The target was the dihydroorotate dehydrogenase electron transfer subunit from Actinomycetota: MSTRRAGIVEGRRDSDGPVGSTCEVLARRREGAYWLLSLAAPAIAERARPGQFVNIAVEAPGTLLRRPFSIARVSKQGIAAGTIEVVFDAHGPGTEWLTHVDLHDVIDVIGPLGNPFPLPQRKVSCLLIGGGYGAAPLFFLADELTRKGLRVDMIIGAGSLDRIPNAIEAKRITASVTFTTEDGSYGTHGRVTDVLDGVVEKCGSGVVYACGPNPMLRAVSERCEAMDLPVQVAVEEKMGCGIGVCFTCVLPISTKNGEVTMKRACVEGPVFNGARIAWDQSRYDLGAPTPTDEDDQDAPPEPERLTESEIWGDA

The starting design was a 67-residue minibinder: GTITIFLENFEYSRQIDLDKGYTLEELKQIIEDIIEDYIKLNPDDKEELEEAYEELVEILEEIWKRR

Predicted structure:
Amino acid sequence: MSTRRAGIVEGRRDSDGPVGSTCEVLARRREGAYWLLSLAAPAIAERARPGQFVNIAVEAPGTLLRRPFSIARVSKQGIAAGTIEVVFDAHGPGTEWLTHVDLHDVIDVIGPLGNPFPLPQRKVSCLLIGGGYGAAPLFFLADELTRKGLRVDMIIGAGSLDRIPNAIEAKRITASVTFTTEDGSYGTHGRVTDVLDGVVEKCGSGVVYACGPNPMLRAVSERCEAMDLPVQVAVEEKMGCGIGVCFTCVLPISTKNGEVTMKRACVEGPVFNGARIAWDQSRYDLGAPTPTDEDDQDAPPEPERLTESEIWGDA
Amino acid sequence: GTITIFLENFEYSRQIDLDKGYTLEELKQIIEDIIEDYIKLNPDDKEELEEAYEELVEILEEIWKRR
């Protein structure tokens, strides 16, 4: 055991790096609008921390891509020891392929990847805010925070009831949970930010963790900054490679002195301090014109591509 | 080459591939951001984390000079 409190080593510390595994499918099931996939992945399960993701090789026709999936649950004990769970929405050929894998199929998985949520080391009440299926990775975080003896409260927002993952589990594992739906089908009619201030005051929240669509993350981050409340967000950026070489997943991050740099969500996130994201300079969810004269209006928007000069400046 | 930055008392570890185009100043900013985040989450540990910042920057500069 090292006696150093902090340091830098050249190379990897053995227990923290990603591993490649051929993982057996243990379960595939539908939950509301989402799919859950449970995988035998003991090396990944042992190393994974909340906020990290895996890359899964997909074999859809015409594709040899890996797709990133946040780790929603890890089981380290009992019959299910050595398993991970991912939650996804089937919206393209890769995720659609995953809905058709059979029990006992083997799939190639790399992980854990990404930087995890930084956790408090002292008593503080933690508020977890999830949007849609983005709430699923927060169950892993809630479990870890609860094991540390911390109070955990949740807000889970969605468009409708069938897009709230695992509402019964949220009630069971947290001190309280508040649900919002934009259509009013469950809980409070509205958005997570409509209840945020009240929940913070009632629960005495001292830190916030959020995961979900970027507009929700922006709204939560801006409100938390106004309340002087620390906020960490896990962003949902489209990734090409997942290992930092393609620059598909970049987003603008402010430094302390106000400079903005582009950071890769896959290697420098997916977790960021929400107060440091330069939301006004993000184009993924803001300001883009609707392509009303395109035949592809229902397609997801293409990620922003910046030149090296735009990323690094004209220094 | 890869380096691993750690804060042992905070269960934190991060690997950075130096071949991904980082400058020394960018790496210092990464360390500063990490430390500031942990201070915000752990305000009673501010002095320890400020000492950790100074140590990490010193070590990073030594590694960088050897490259």

The binder's first strand paired with the target strand running from A6 to E10, and its second helix helped cover target I8. Its first helix lay against target P118 and V207 and presented acidic side chains to target K256 and R276. All structures and binding effects described here were computed, and none was tested by experiment. Each mutant was made by editing the parent, the best binder design up to that point.

The first mutant combined F6Y with Q15E. On the first strand, F6 rested against target A6, G7 and R13 and shared a backbone hydrogen bond with G7, while Q15 on the second strand touched target R12. Predicted affinity decreased sharply, and no reliable bound structure emerged. The added hydroxyl may have been hard to bury, or the new charge unwelcome near target D16, but the two effects could not be separated.

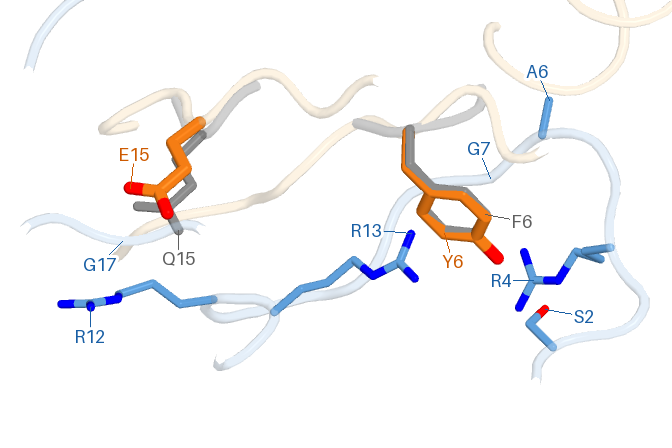
F6Y and Q15E laid onto the parent's pose, with old side chains gray, new ones orange, and target residues including A6, G7, R12 and R13 blue. Only one of the repeated predictions is pictured each time, with dashes for its possible hydrogen bonds; the text goes by what most predictions agree on, which may be fewer bonds.

I31M and D33Q both altered the first helix, where I31 grazed target I8 and D33 formed a salt bridge with target R276. This mutant was a far poorer predicted binder and could not be placed with confidence. Glutamine can hydrogen bond to arginine but lacks the complementary charge, a plausible cost, although methionine could also have disturbed the binder's own packing.

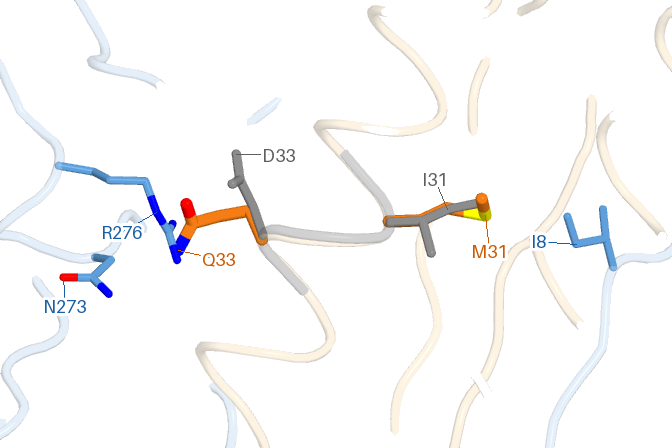
D33Q and I31M overlaid on the parent's pose, with target I8, N273 and R276.

E51Q removed a charge from the second helix, at a position that only brushed target R5. Predicted affinity was essentially unchanged, and the parent was retained. Glutamine made the same glancing contact, suggesting that this charge contributed little.

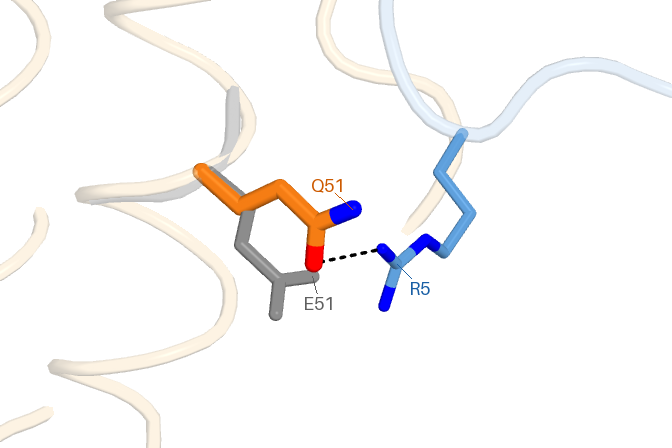
E51Q beside target R5.

E51H replaced the same glutamate, at the fringe of target R5, with an imidazole ring. The mutant performed about as well as the parent in silico and was not kept. Histidine found no consistent partner, and binder E48 lost its contact with target R5. Position 51 seemed too peripheral for either edit to matter much.

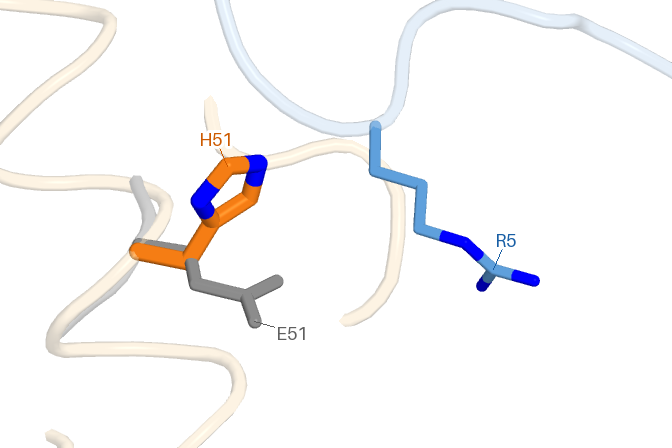
E51H with target R5.

K40E reversed a charge on the first helix, where lysine had scarcely reached target P230 and N273. Predicted affinity increased, and this mutant became the parent. Glutamate settled against P230 and hydrogen bonded to N273, while binder L41 and P43 gained contacts with target R122. In exchange, binder D45 lost its salt bridge to R122, and binder T4 its packing against target V9. A carboxylate can accept a hydrogen bond from asparagine, and it probably suited this arginine-bearing surface better than a positive charge did.

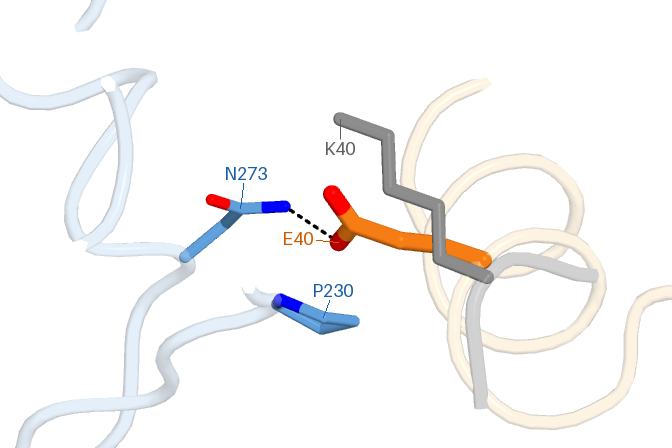
K40E with target P230 and N273.

I5Q and R14Q put a glutamine on each strand. I5 had packed against target I8, and R14 had touched target N115 and hydrogen bonded to the backbone of target V267. The pair underperformed badly in silico, yielding no dependable complex. A polar amide in the hydrophobic cluster around target I8 was a likely cause, though losing the arginine may have contributed.

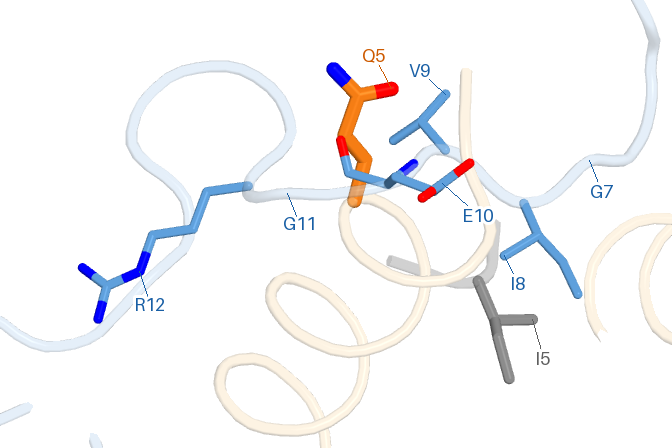
I5Q superimposed on the parent's pose, along target residues G7 to R12.

Another mutant paired F6H with D37T. F6 lay across target A6, G7 and R13, while D37 on the first helix hydrogen bonded to target N273 and formed a salt bridge with target R276. The result was a much poorer predicted binder. Histidine kept the backbone bond to G7 but packed against target V9 instead, and binder I3 and T4 lost contacts along the strand. Threonine touched target P118 and made neither of aspartate's polar interactions. Both the strand and the helix appeared to have suffered, so neither edit could be blamed alone.

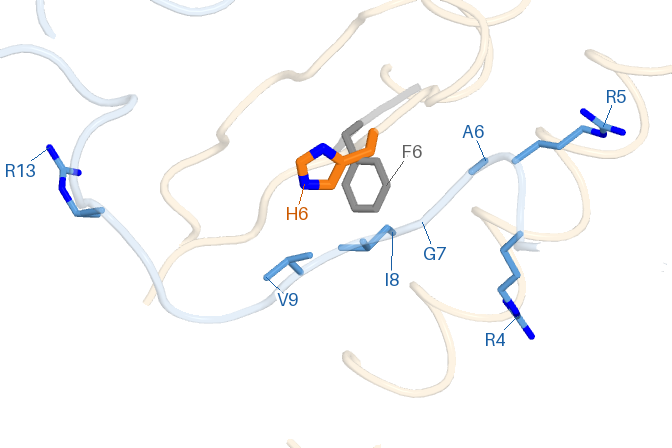
F6H among target residues including A6, G7, V9 and R13.

Q15I changed the second-strand glutamine that touched target R12, and E36D shortened a first-helix glutamate that, in this parent, paired with target R276. Together they outperformed the parent in silico, and both were carried forward. Isoleucine packed against target R12 and D16, and aspartate formed a salt bridge with target K256. Binder T4 gained a backbone hydrogen bond with target G11, while binder R14 lost its bond to target V267. Beta-branched side chains favor strands, so isoleucine may have steadied this one, but the shorter acid could equally have helped.

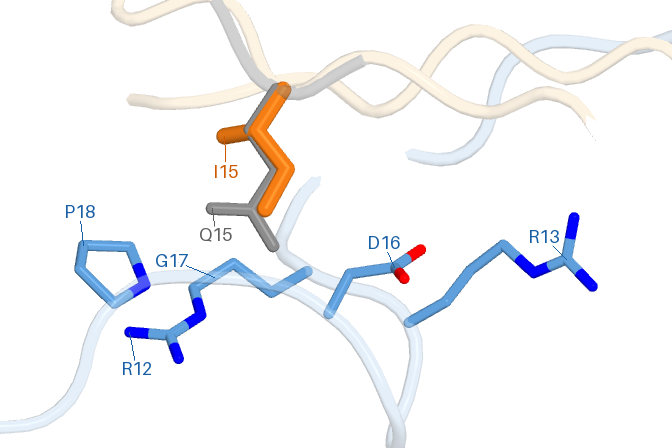
Q15I with target R12, R13, D16, G17 and P18.

N9R and L41K each added a positive charge. Loop residue N9 had only skimmed target R5 and Q121, whereas L41 on the first helix sat against target P118 and V207, its backbone bonded to target R122. Predicted affinity fell steeply, leaving the binding mode uncertain. Lysine probably fitted poorly on that nonpolar patch, and the new arginine may have been repelled by target R5.

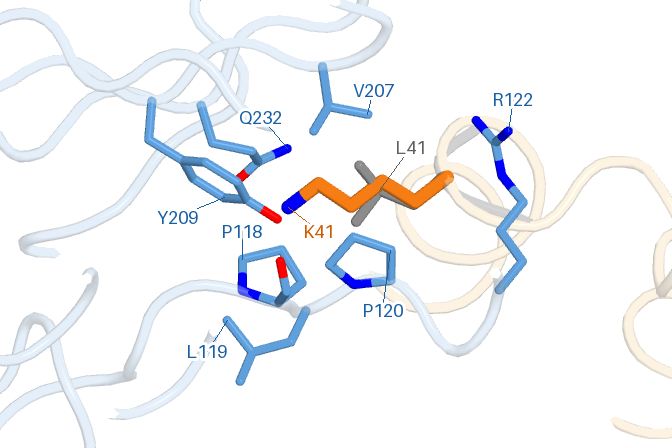
L41K laid onto the parent's pose, near target residues including P118, R122 and V207.

I3S and I5V shrank two first-strand isoleucines that both contacted target I8, with I3 also reaching target E10. This was a far poorer predicted binder, for which no convincing bound arrangement was found. Serine gives up most of isoleucine's nonpolar surface and valine one carbon, so together they may have left target I8 poorly covered or loosened the binder's core.

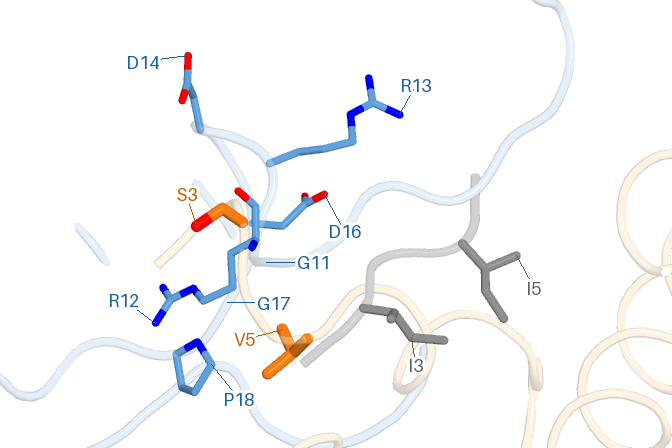
I3S and I5V overlaid on the parent's pose, with target residues including G11, R12, R13 and D16.

D36L and P43I replaced the helix aspartate paired with target K256 and the loop proline resting on target R122. The mutant underperformed in silico. Isoleucine preserved the R122 contact, but leucine merely grazed target R276. Binder L7, Y12 and E32 gained packing, while binder F6 and E8 let go of target R13 and binder T4 lost a backbone bond to target G11. The missing salt bridge at position 36 offered one explanation, and a more flexible loop without proline another.

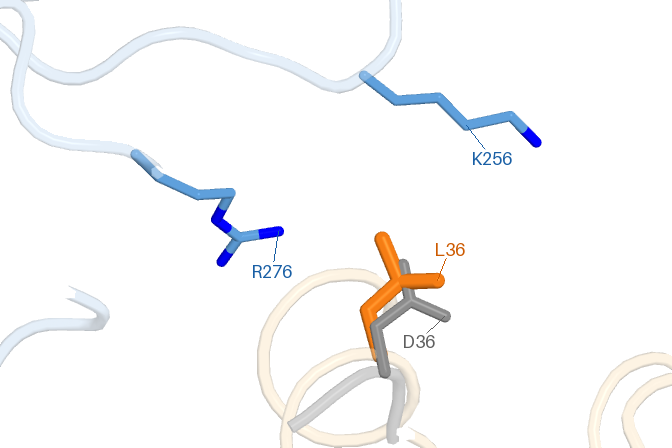
D36L with target K256 and R276.

I31V and L56A trimmed a side chain on each helix. I31 was at the edge of target I8, and L56 spanned target A6, G7 and I8. Predicted affinity decreased. Valine retained the marginal contact, but alanine reached only I8, and binder I3 lost touch with target E10. Reduced coverage of the target strand by alanine seemed the likelier cause, although it was not tested alone.

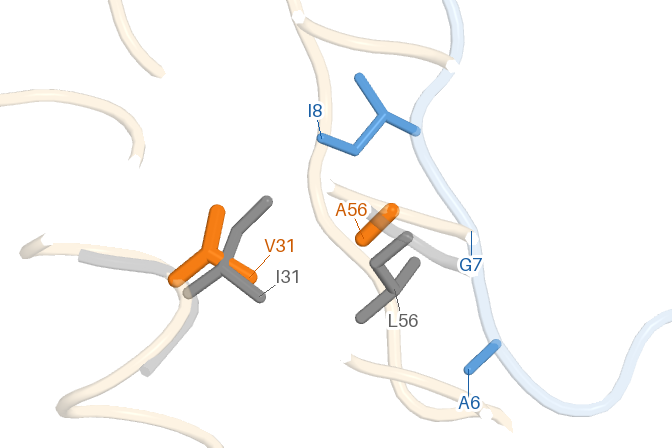
L56A and I31V with target A6, G7 and I8.

L7V and E8D shortened neighbors where the first strand entered a loop. L7 had lightly touched target R5 and A6, while E8 packed against R5, shared a backbone hydrogen bond with it and formed a salt bridge with target R13. This mutant was a better predicted binder and became the parent. Valine's contacts stayed faint. Aspartate kept the backbone bond and packing, switched its salt bridge to target R5 and hydrogen bonded to target Q121. Nearby, binder F10 traded its bond to Q121 for contacts with target R13 and R49, and binder E11 bonded to Q121, although binder I3 and F6 lost some packing. The shorter acid may have seated the loop more favorably, with valine possibly supporting the strand.

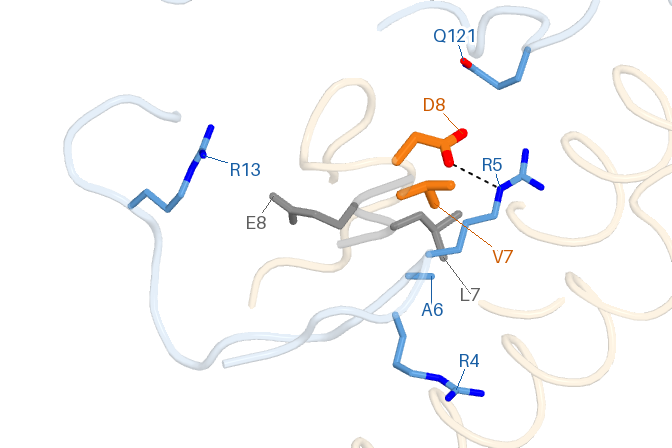
E8D and L7V with target R4, R5, A6, R13 and Q121.

R14K and N42F changed the second-strand arginine lying against target N115 and a loop asparagine that touched target P120 and Q121 and hydrogen bonded to the latter's backbone. The mutant underperformed the parent by a wide margin in silico. Lysine left N115 and hardly reached target V267 and E268. Phenylalanine packed along target P118, L119 and P120 but could not supply the hydrogen bond, and contacts shifted along the binder's first strand. The added nonpolar surface apparently did not make up for the interactions lost at one or both positions.

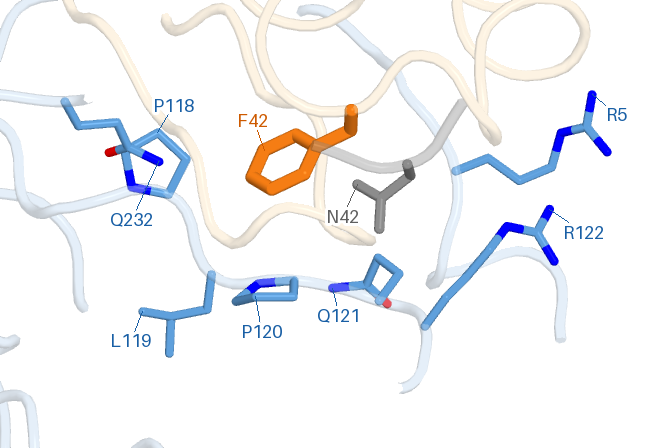
N42F with target residues including P118, L119, P120 and Q121.

The best design carried L7V, E8D, Q15I, E36D and K40E and was a far better predicted binder than the start: GTITIFVDNFEYSRIIDLDKGYTLEELKQIIEDIIDDYIELNPDDKEELEEAYEELVEILEEIWKRR

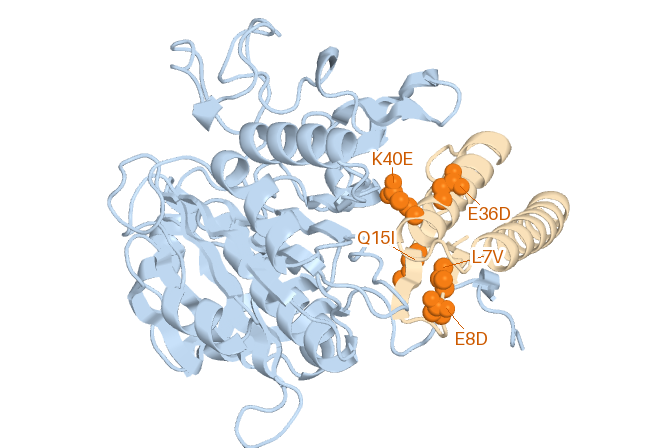
The final complex, with the target pale blue, the binder pale orange, and side chains that differ from the start as orange spheres.

The predictions favored a binder that paired its first strand with the target's and covered target A6 to I8 with large nonpolar side chains: isoleucine at binder positions 3 and 5, phenylalanine at 6 and leucine at 56. They also favored leucine at 41 against target P118 and V207, asparagine at 42 for the backbone of target Q121, and arginine at 14 and isoleucine at 15 on the second strand. Around these, the preferred side chains were acidic: binder D8 for target R5, D33 and D37 for target R276, D36 for target K256, and E40 for target N273. Binder position 51 tolerated both alternatives tried.

Mutants that shrank the main nonpolar side chains, made them polar, removed the salt-bridging acids of the first helix or put a bulky ring at 42 were poorer predicted binders. Among the improvements only K40E was isolated, and the other preferences rested on paired edits, so they were less certain for any single position.